# Side-chain chemistry at the interface between a nanobody and a bacterial dehydrogenase

The site considered here, on a bacterial short-chain alcohol dehydrogenase, posed a problem of mixed chemistry. Aromatic and aliphatic side chains lay among charged ones, so a nanobody had to cover nonpolar surface without stripping water from polar groups that it could not partner. All structures and binding outcomes described below were computed rather than measured.

Target sequence: MIAHAVASDVSSADGCQAIIEAAAALGGADIFVSNAGTGSNETVAEAPDEKWYSYWDLHVMAAVRLSRSLADQMEVKGGGAMLMNVSICAVQPLWYEPIYNVTKAALLMFGKCLSVEMIKRNIRVNTLNPGLIRTPDWEKTARELAGDGWEDYLQKVADDNADIRRFGTIEELADFCVFLCSPRASYSVGSAYHVDGGMLKTV

Starting nanobody sequence: QWQLVESGGGLVQAGGSLRLSCTASGFIFSLFDMGWYRQTAGNEREWVAFIDKDGTINYADSVKGRFTISRDNAKNTVYLQMNSLKPEDTAVYYCAALHRFSLKLSWGQGTPVTVSS

Modelled complex:
Amino acid sequence: MIAHAVASDVSSADGCQAIIEAAAALGGADIFVSNAGTGSNETVAEAPDEKWYSYWDLHVMAAVRLSRSLADQMEVKGGGAMLMNVSICAVQPLWYEPIYNVTKAALLMFGKCLSVEMIKRNIRVNTLNPGLIRTPDWEKTARELAGDGWEDYLQKVADDNADIRRFGTIEELADFCVFLCSPRASYSVGSAYHVDGGMLKTV
Amino acid sequence: QWQLVESGGGLVQAGGSLRLSCTASGFIFSLFDMGWYRQTAGNEREWVAFIDKDGTINYADSVKGRFTISRDNAKNTVYLQMNSLKPEDTAVYYCAALHRFSLKLSWGQGTPVTVSS
């Protein structure tokens, strides 16, 4: 496996341009996965405007800037696939994070709008809405917060939220990502896919 | 702008007691898991106690039986009752808040505690 890292701030136009140029130098993109993001904690009443703009740049404009230019690279190569990693919180404001929730909802709608245009260029665009996924960040934070009780803490989080009463694995999420970006998902166009162990209660 | 402000620190003799408070503003306190931590000069922060949003509690082995964590959601405050204090408990004490989904810990500025022998 060969990996090429580009250290860049994708919340800025210059940071996105660096990635676009690096992809072109490597022969152009075939698949784009938009995954940059972070949670928030605030009230609407007290959050400064600058925080809203910052999250908009990170969650929405990064996807906008990268997708529109990488689409040109994909089309020259005969098409491609894009996947927007959103969140179940774009559909239901579960653990109240209003800036995160609103900007992820915007990203969800952007993915649909982009799909309408991109399918004409033989580029499929889909969105993924993960729930509780057992990442290294979850484990690190649980250990920091709850000390030796960290495993019991994670189990309680799962019991309280996911119907399946466990976190999903990184592998379970990755398998779905790979399928959606592959030719085997050729009829999956402009759709949102929940991978959340039953956490969402919307239809 | 959210804040965590610790208070209640000071100088106390070994065997004595102190009650620390941490008052939060700028977020919905009842949604957050809370913890107490301490730091001595030249060392990393050490976890002391944790209380989640539902009231589930855990303690570091070094403080079990001597320290009690509690929370009052109506006052946006988490407490640490420290009894049977030892010189080894001397540190700057910090509270922290975690919104589970965001995975962001937010920290107070600390309150110093000195336990004299």
């Amino acid at each position: 496996m060969i990996a090429h890292a580009v250290a860049s701030d994708v919340s800025s136009a210059d940071g996105c341009q660096a990635i676009i140029e690096a992809a072109a130098a490597l022969g152009g993109a075939d698949i784009f996965v938009s995954n940059a993001g972070t949670g928030s904690n605030e009230t609407v009443a007290e959050a400064p405007d600058e925080k809203w703009y910052s999250y908009w740049d990170l969650h929405v404009m990064a996807a906008v800037r990268l997708s529109r230019s990488l689409a040109d690279q994909m089309e020259v190569k005969g098409g491609g696939a894009m996947l927007m990693n959103v969140s179940i919180c774009a559909v239901q404001p579960l653990w109240y994070e209003p800036i995160y929730n609103v900007t992820k909802a915007a990203l969800l709608m952007f993915g649909k709008c982009l799909s309408v245009e991109m399918i004409k260029r033989n580029i499929r665009v889909n969105t993924l809405n993960p729930g509780l996924i057992r990442t290294p960040d979850w484990e690190k934070t649980a250990r920091e917060l709850a000390g030796d009780g960290w495993e019991d803490y994670l189990q309680k989080v799962a019991d309280d939220n996911a119907d399946i009463r466990r976190f999903g694995t990184i592998e379970e999420l990755a398998d779905f990502c790979v399928f959606l970006c592959s030719p085997r998902a050729s009829y999956s166009v402009g759709s949102a896919y929940h991978v959340d162990g039953g956490m969402l209660k919307t239809v | 702008q959210w804040q965590l402000v610790e208070s209640g620190g000071g100088l106390v003799q070994a065997g004595g007691s102190l009650r620390l408070s941490c008052t939060a503003s700028g977020f919905i306190f009842s949604l957050f898991d809370m913890g107490w931590y301490r730091q001595t000069a030249g060392n990393e922060r050490e976890w002391v106690a944790f209380i989640d949003k539902d009231g589930t509690i855990n303690y570091a082995d070094s403080v079990k039986g001597r320290f009690t964590i509690s929370r009052d959601n109506a006052k946006n405050t988490v407490y640490l009752q420290m009894n049977s204090l030892k010189p080894e408990d001397t540190a700057v004490y910090y509270c922290a808040a975690l919104h589970r989904f965001s995975l962001k810990l937010s920290w107070g500025q600390g309150t110093p505690v000195t336990v004299s022998s």

Residues were numbered sequentially along each chain, not by an antibody convention. Each round made substitutions in the best binder so far, termed the baseline, and was judged against it.

## 1. L98F

As I read the predictions, L98F made no appreciable difference to binding. In the binder's CDR3, L98 had rested against target helix residues T141 and L145. Phenylalanine also reached target W138 and Y153, but binder L103 lost its contact with target T141, and binder S106 its hydrogen bond to target N41. These changes may have cancelled out, and the starting design remained the baseline.

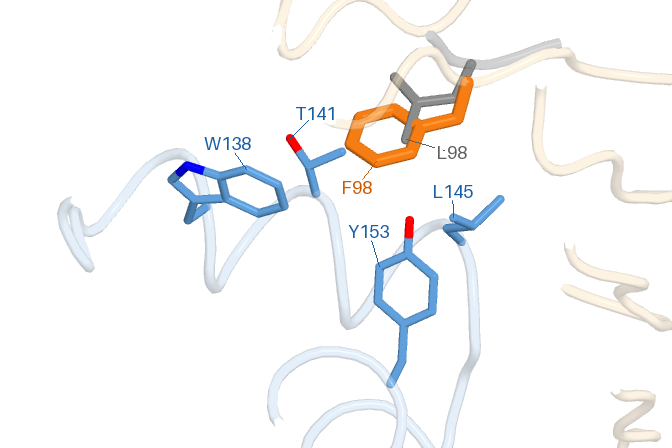
L98F is shown with target W138, T141, L145 and Y153, with the old side chain in gray, the new one in orange and target residues in blue. Throughout, dashed lines are the polar contacts of just the one model drawn; the text counts only contacts that most of the models share.

## 2. D52S

After D52S, the binder was predicted to bind more loosely. D52 in CDR2 had formed a salt bridge with target K156, which a short, neutral serine could not reproduce. The variant could not be placed reliably on the target, so the missing charge was only an inferred cause. Aspartate was retained.

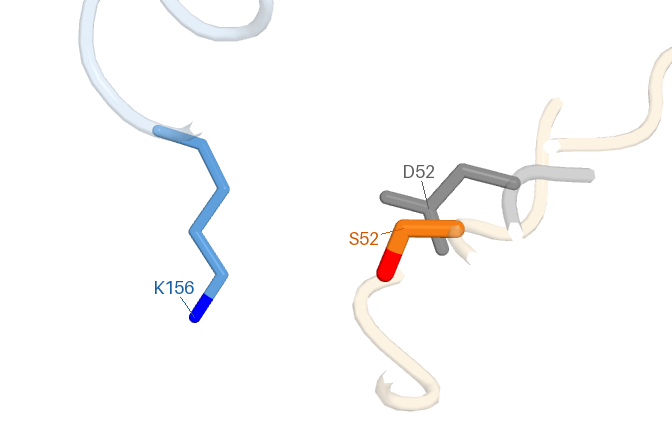
D52S is shown with target K156.

## 3. H99Y

In silico, H99Y raised affinity substantially. H99 in CDR3 had lain against target loop residues W95 and E97, whereas tyrosine settled against target Y96. Binder F32 moved from target N41 to Y96, binder I28 gained target W95, and binder W47 gained target D148, although binder F101 and S102 lost target W95 and G39, respectively. The larger ring plausibly helped to organize a nonpolar cluster around the target's aromatic loop. This variant became the baseline.

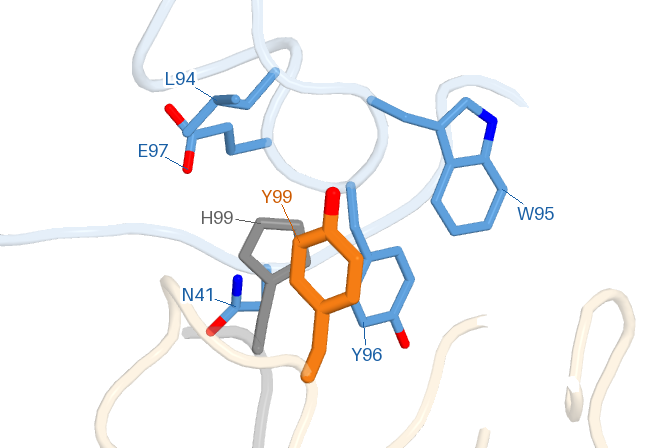
H99Y is shown with target N41, L94, W95, Y96 and E97.

## 4. R100Q+F101Y+S102D+K104S

I read R100Q+F101Y+S102D+K104S as a large loss in predicted binding. In the baseline CDR3, R100 had paired with target D160, and F101 had nestled among target L94, L132, W138 and N161, while binder S102 and K104 made only glancing contact. No dependable complex emerged for the variant. A hydroxyl in a largely nonpolar recess, or a more negative loop facing an acid-rich site, could have been responsible, but the effects were inseparable. The set was discarded.

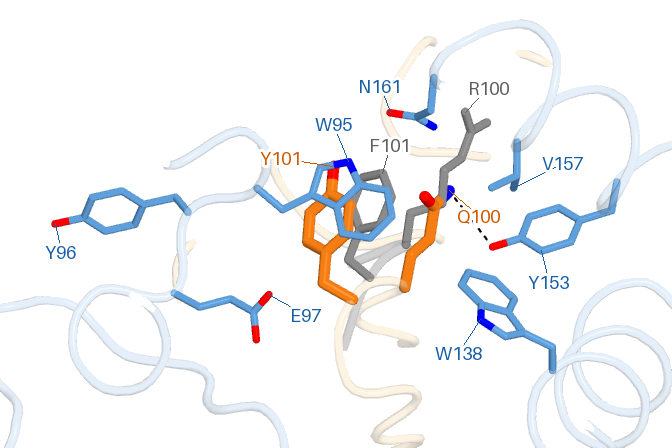
F101Y and R100Q are shown with target residues including W95, Y96, W138, Y153 and N161.

## 5. R100V

After R100V, the binder was expected to bind much as before. Arginine had touched target Y153 and V157 and bridged to D160, but it also sat near the positive target K156. Valine kept the packing and added target W138, while binder Y37 and W47 lost some framework contacts. Nonpolar burial and removal of the arginine's repulsion may have offset the lost salt bridge. The baseline kept arginine.

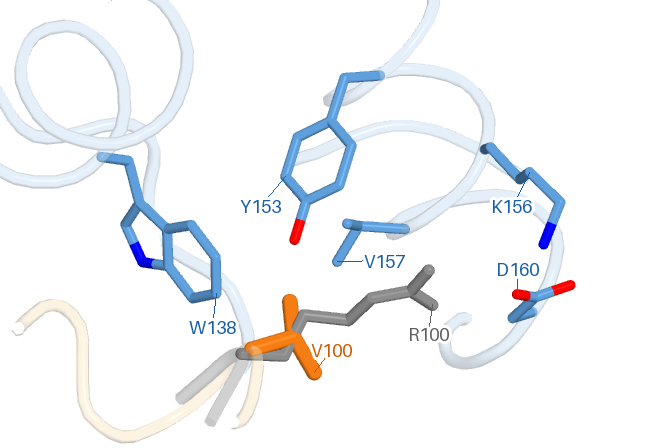
R100V is shown with target W138, Y153, K156, V157 and D160.

## 6. D54L+Y99R+R100K+L103I

In silico, D54L+Y99R+R100K+L103I lowered affinity sharply. The set removed the CDR2 carboxylate at position 54 that had paired with target K156, along with the ring that had met target Y96. It also reshaped the CDR3 side chains facing target D160 (position 100) and target D137, W138 and T141 (position 103). Without a credible bound structure or individual tests, no single substitution could be blamed, and none was kept.

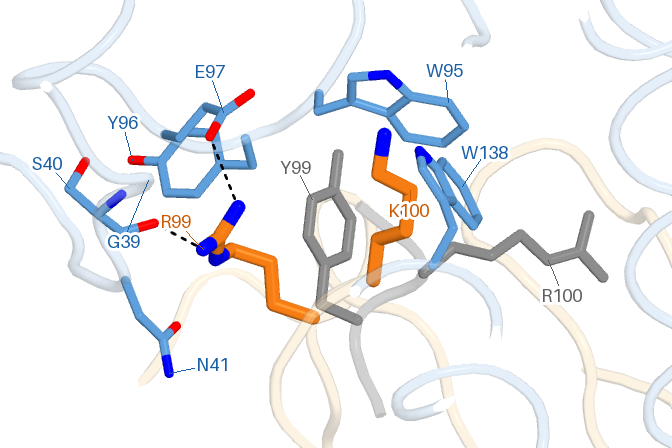
R100K and Y99R are shown with target residues including N41, W95, Y96, E97 and W138.

## 7. F32H+T56V+R100V+L105F

In my reading, F32H+T56V+R100V+L105F was a large gain for predicted binding. In CDR1, H32 preserved the phenylalanine's contact with target Y96, and in CDR2, V56 leaned on target K156, which threonine had only grazed. In CDR3, V100 gave up the salt bridge to target D160 and lay against W138 and Y153. Binder F105 covered target T141 as well as E144 and L145, the leucine's former partners.

Binder I28 also gained a backbone hydrogen bond to target Y96, and binder L31 came against the same residue. Broader nonpolar coverage seemed a reasonable explanation, although R100V alone had been neutral and this round could not apportion credit. All four substitutions entered the baseline.

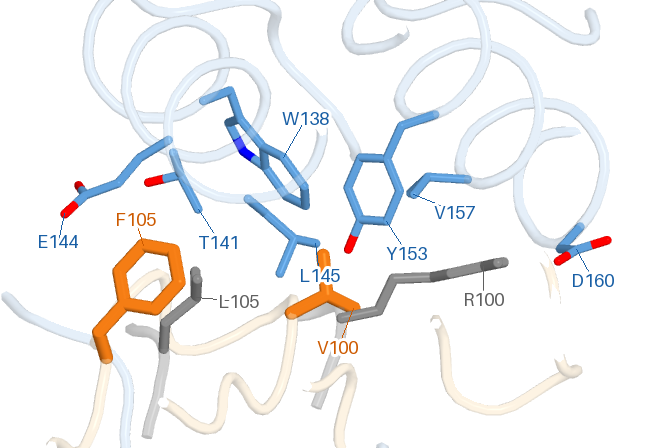
R100V and L105F are shown with target residues including W138, T141, E144, L145 and Y153.

## 8. Y99L

After Y99L, the binder was predicted to bind far more loosely. In the new baseline, Y99 had contacted target N41, Y96 and E97 and formed a hydrogen bond with E97. Leucine reached only Y96, and that target residue lost both its hydrogen bond with binder I28 and its contact with binder H32. Hydrophobicity alone thus appeared insufficient to support this cluster, and tyrosine stayed.

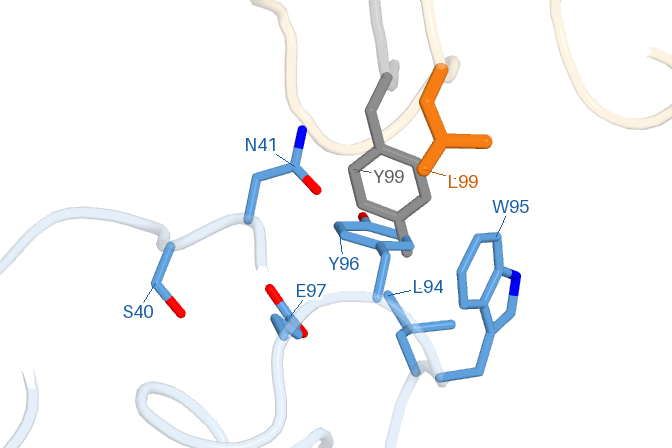
Y99L is shown with target S40, N41, L94, W95, Y96 and E97.

## 9. N58R+V100L+F101Q+L103V

Computed affinity fell steeply with N58R+V100L+F101Q+L103V. N58 in CDR2 had formed hydrogen bonds with target D148 and the backbone of A146, while binder V100, F101 and L103 had all converged on target W138. The variant's binding geometry was unresolved. Replacing a ring with a polar amide and resizing its neighbours may have disrupted that packing, but the change at position 58 could also have contributed. The baseline was unchanged.

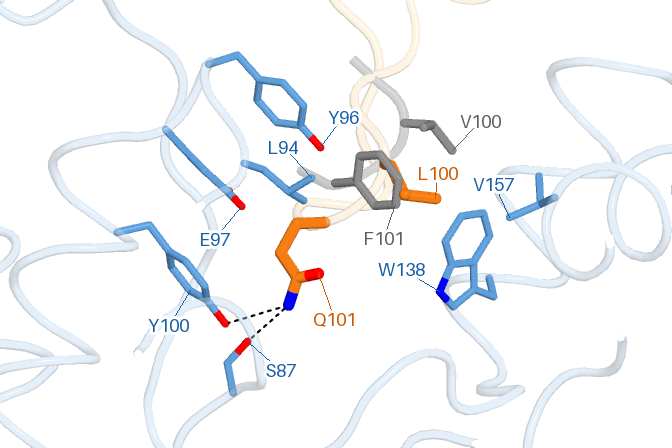
F101Q and V100L are shown with target residues including L94, Y96, W138 and V157.

## 10. K104S

I took K104S to be a loss for modelled binding. From CDR3, the lysine had extended to form hydrogen bonds with target T38, Y55 and the backbone of G39. Serine merely brushed target N41 and was presumably too short to reach those partners. Lysine was retained.

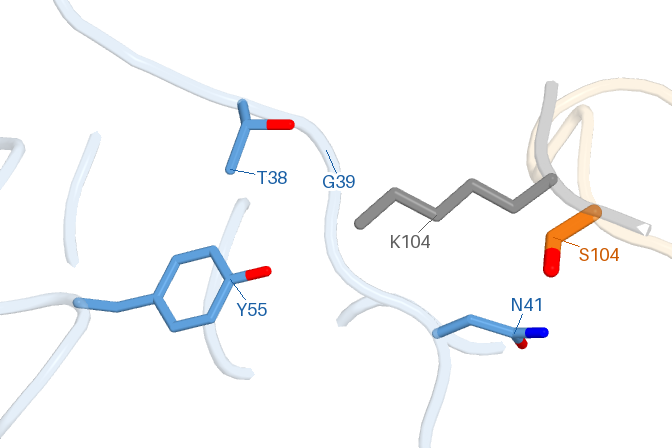
K104S is shown with target T38, G39, N41 and Y55.

## 11. F105K

After F105K, the binder was expected to bind much more weakly. The phenyl ring had lain across target T141, E144 and L145. Lysine might in principle have paired with the glutamate, but no trustworthy complex was obtained. Loss of a flat nonpolar cover for the helix was a plausible cause, and the substitution was rejected.

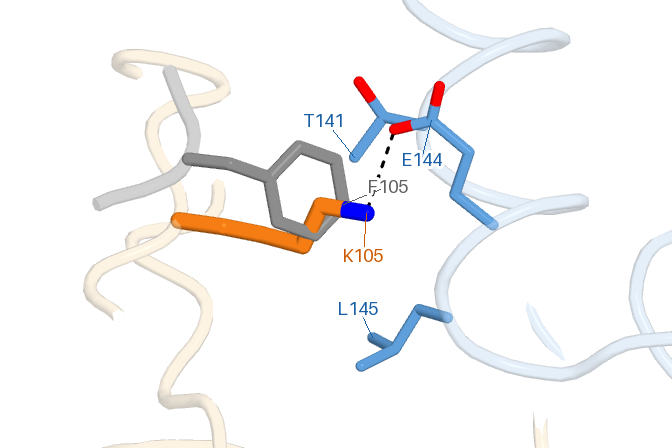
F105K is shown with target T141, E144 and L145.

## 12. G55D+I57T+N58G+V100E

In silico, G55D+I57T+N58G+V100E lowered affinity. CDR2 positions 55 and 57 had no persistent target partner before or after, whereas G58 forfeited the hydrogen bonds to target A146 and D148. Binder E100 only skimmed target W138 and Y153, where valine had packed, and binder Y99 lost its hydrogen bond to target E97. Both the missing bonds and a carboxylate facing nonpolar surface may have mattered. The set was not carried forward.

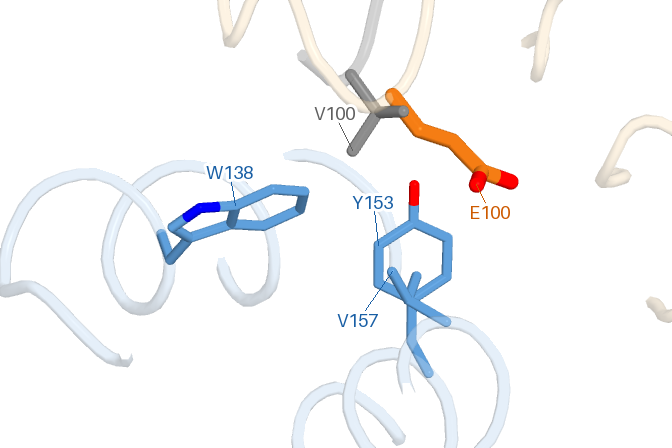
V100E is shown with target W138, Y153 and V157.

## 13. F105L

I interpreted F105L as a loss for predicted binding. Leucine kept contact with target E144 but not T141 or L145. Further away, binder N58 lost its hydrogen bonds and binder W47 its packing against target L145. This reversion isolated one substitution from round 7 and indicated that phenylalanine had contributed to that gain, perhaps by spanning more of the helix. F105 remained in the baseline.

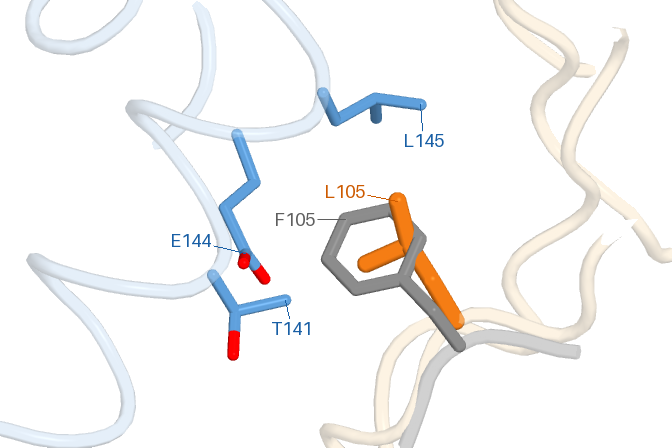
F105L is shown with target T141, E144 and L145.

## 14. S30R+G55D+N58G+V100Q

After S30R+G55D+N58G+V100Q, the modelled binder held the target more loosely. Positions 30 in CDR1 and 55 in CDR2 made no lasting contact in either form, and G58 again gave up the asparagine's hydrogen bonds. Binder Q100 formed a hydrogen bond with target Y153 and touched V157, but left W138. Because G55D and N58G were shared with round 12, neither decline could be assigned to position 100 alone. The baseline stood.

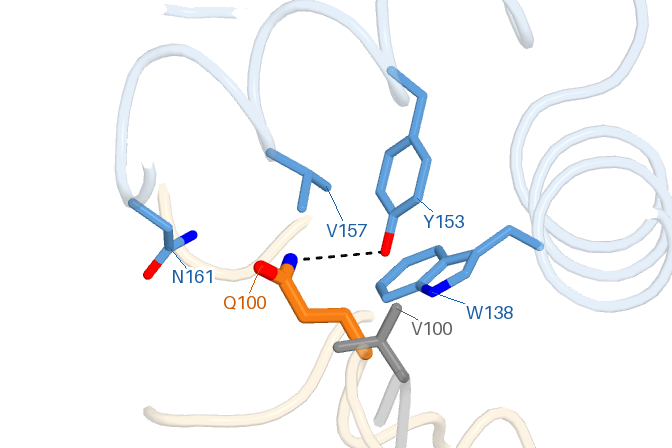
V100Q is shown with target W138, Y153, V157 and N161.

## 15. F105H

In silico, F105H lowered affinity greatly. No convincing bound arrangement was found to compare with the phenylalanine's packing against target T141, E144 and L145. Histidine is aromatic but smaller and more polar. Taken with the lysine and leucine variants, this suggested that nonpolar character mattered most here, with ring breadth a further advantage. Phenylalanine was kept.

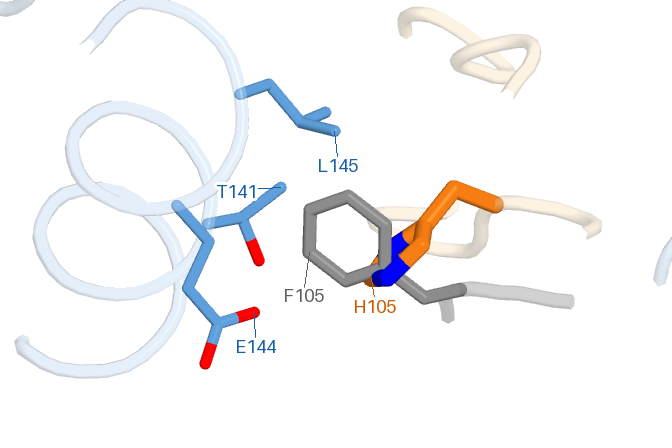
F105H is shown with target T141, E144 and L145.

## The resulting design and the preferences of the site

The best design was that of round 7, which carried F32H+T56V+H99Y+R100V+L105F relative to the start. It was predicted to bind far better than the starting nanobody, and its interface was modelled with confidence.

Final nanobody sequence: QWQLVESGGGLVQAGGSLRLSCTASGFIFSLHDMGWYRQTAGNEREWVAFIDKDGVINYADSVKGRFTISRDNAKNTVYLQMNSLKPEDTAVYYCAALYVFSLKFSWGQGTPVTVSS

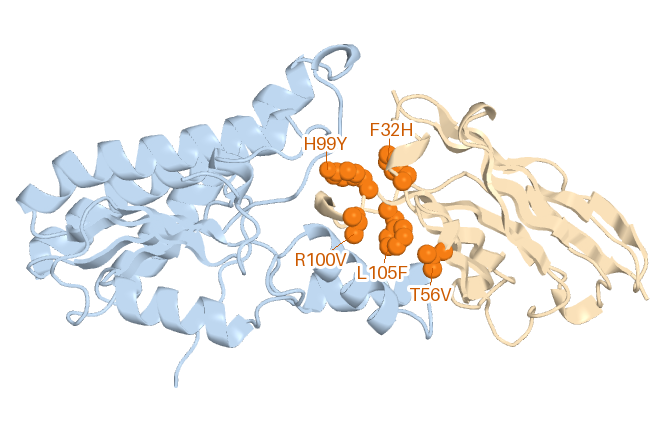
The final complex is shown with the target in pale blue, the binder in pale orange and the side chains that differ from the start as orange spheres.

The predictions favored a binder whose CDR3 presented aromatic rings to separate parts of the site: a tyrosine at position 99 for target Y96 and E97, and a phenylalanine at 105 for the target helix bearing T141, E144 and L145. Single substitutions also supported an acidic residue at binder position 52, opposite target K156, and a long hydrogen-bond donor at 104, reaching target T38, G39 and Y55.

Evidence from combined substitutions was less direct, but it was consistent with keeping binder V100, F101 and L103 as a nonpolar group around target W138, and binder N58 as a partner for target A146 and D148. Extra bulk at binder position 98 brought no predicted benefit. The changes to avoid were leucine at 99, serine at 52 or 104, and polar or charged residues at 105, where even leucine fell short of phenylalanine.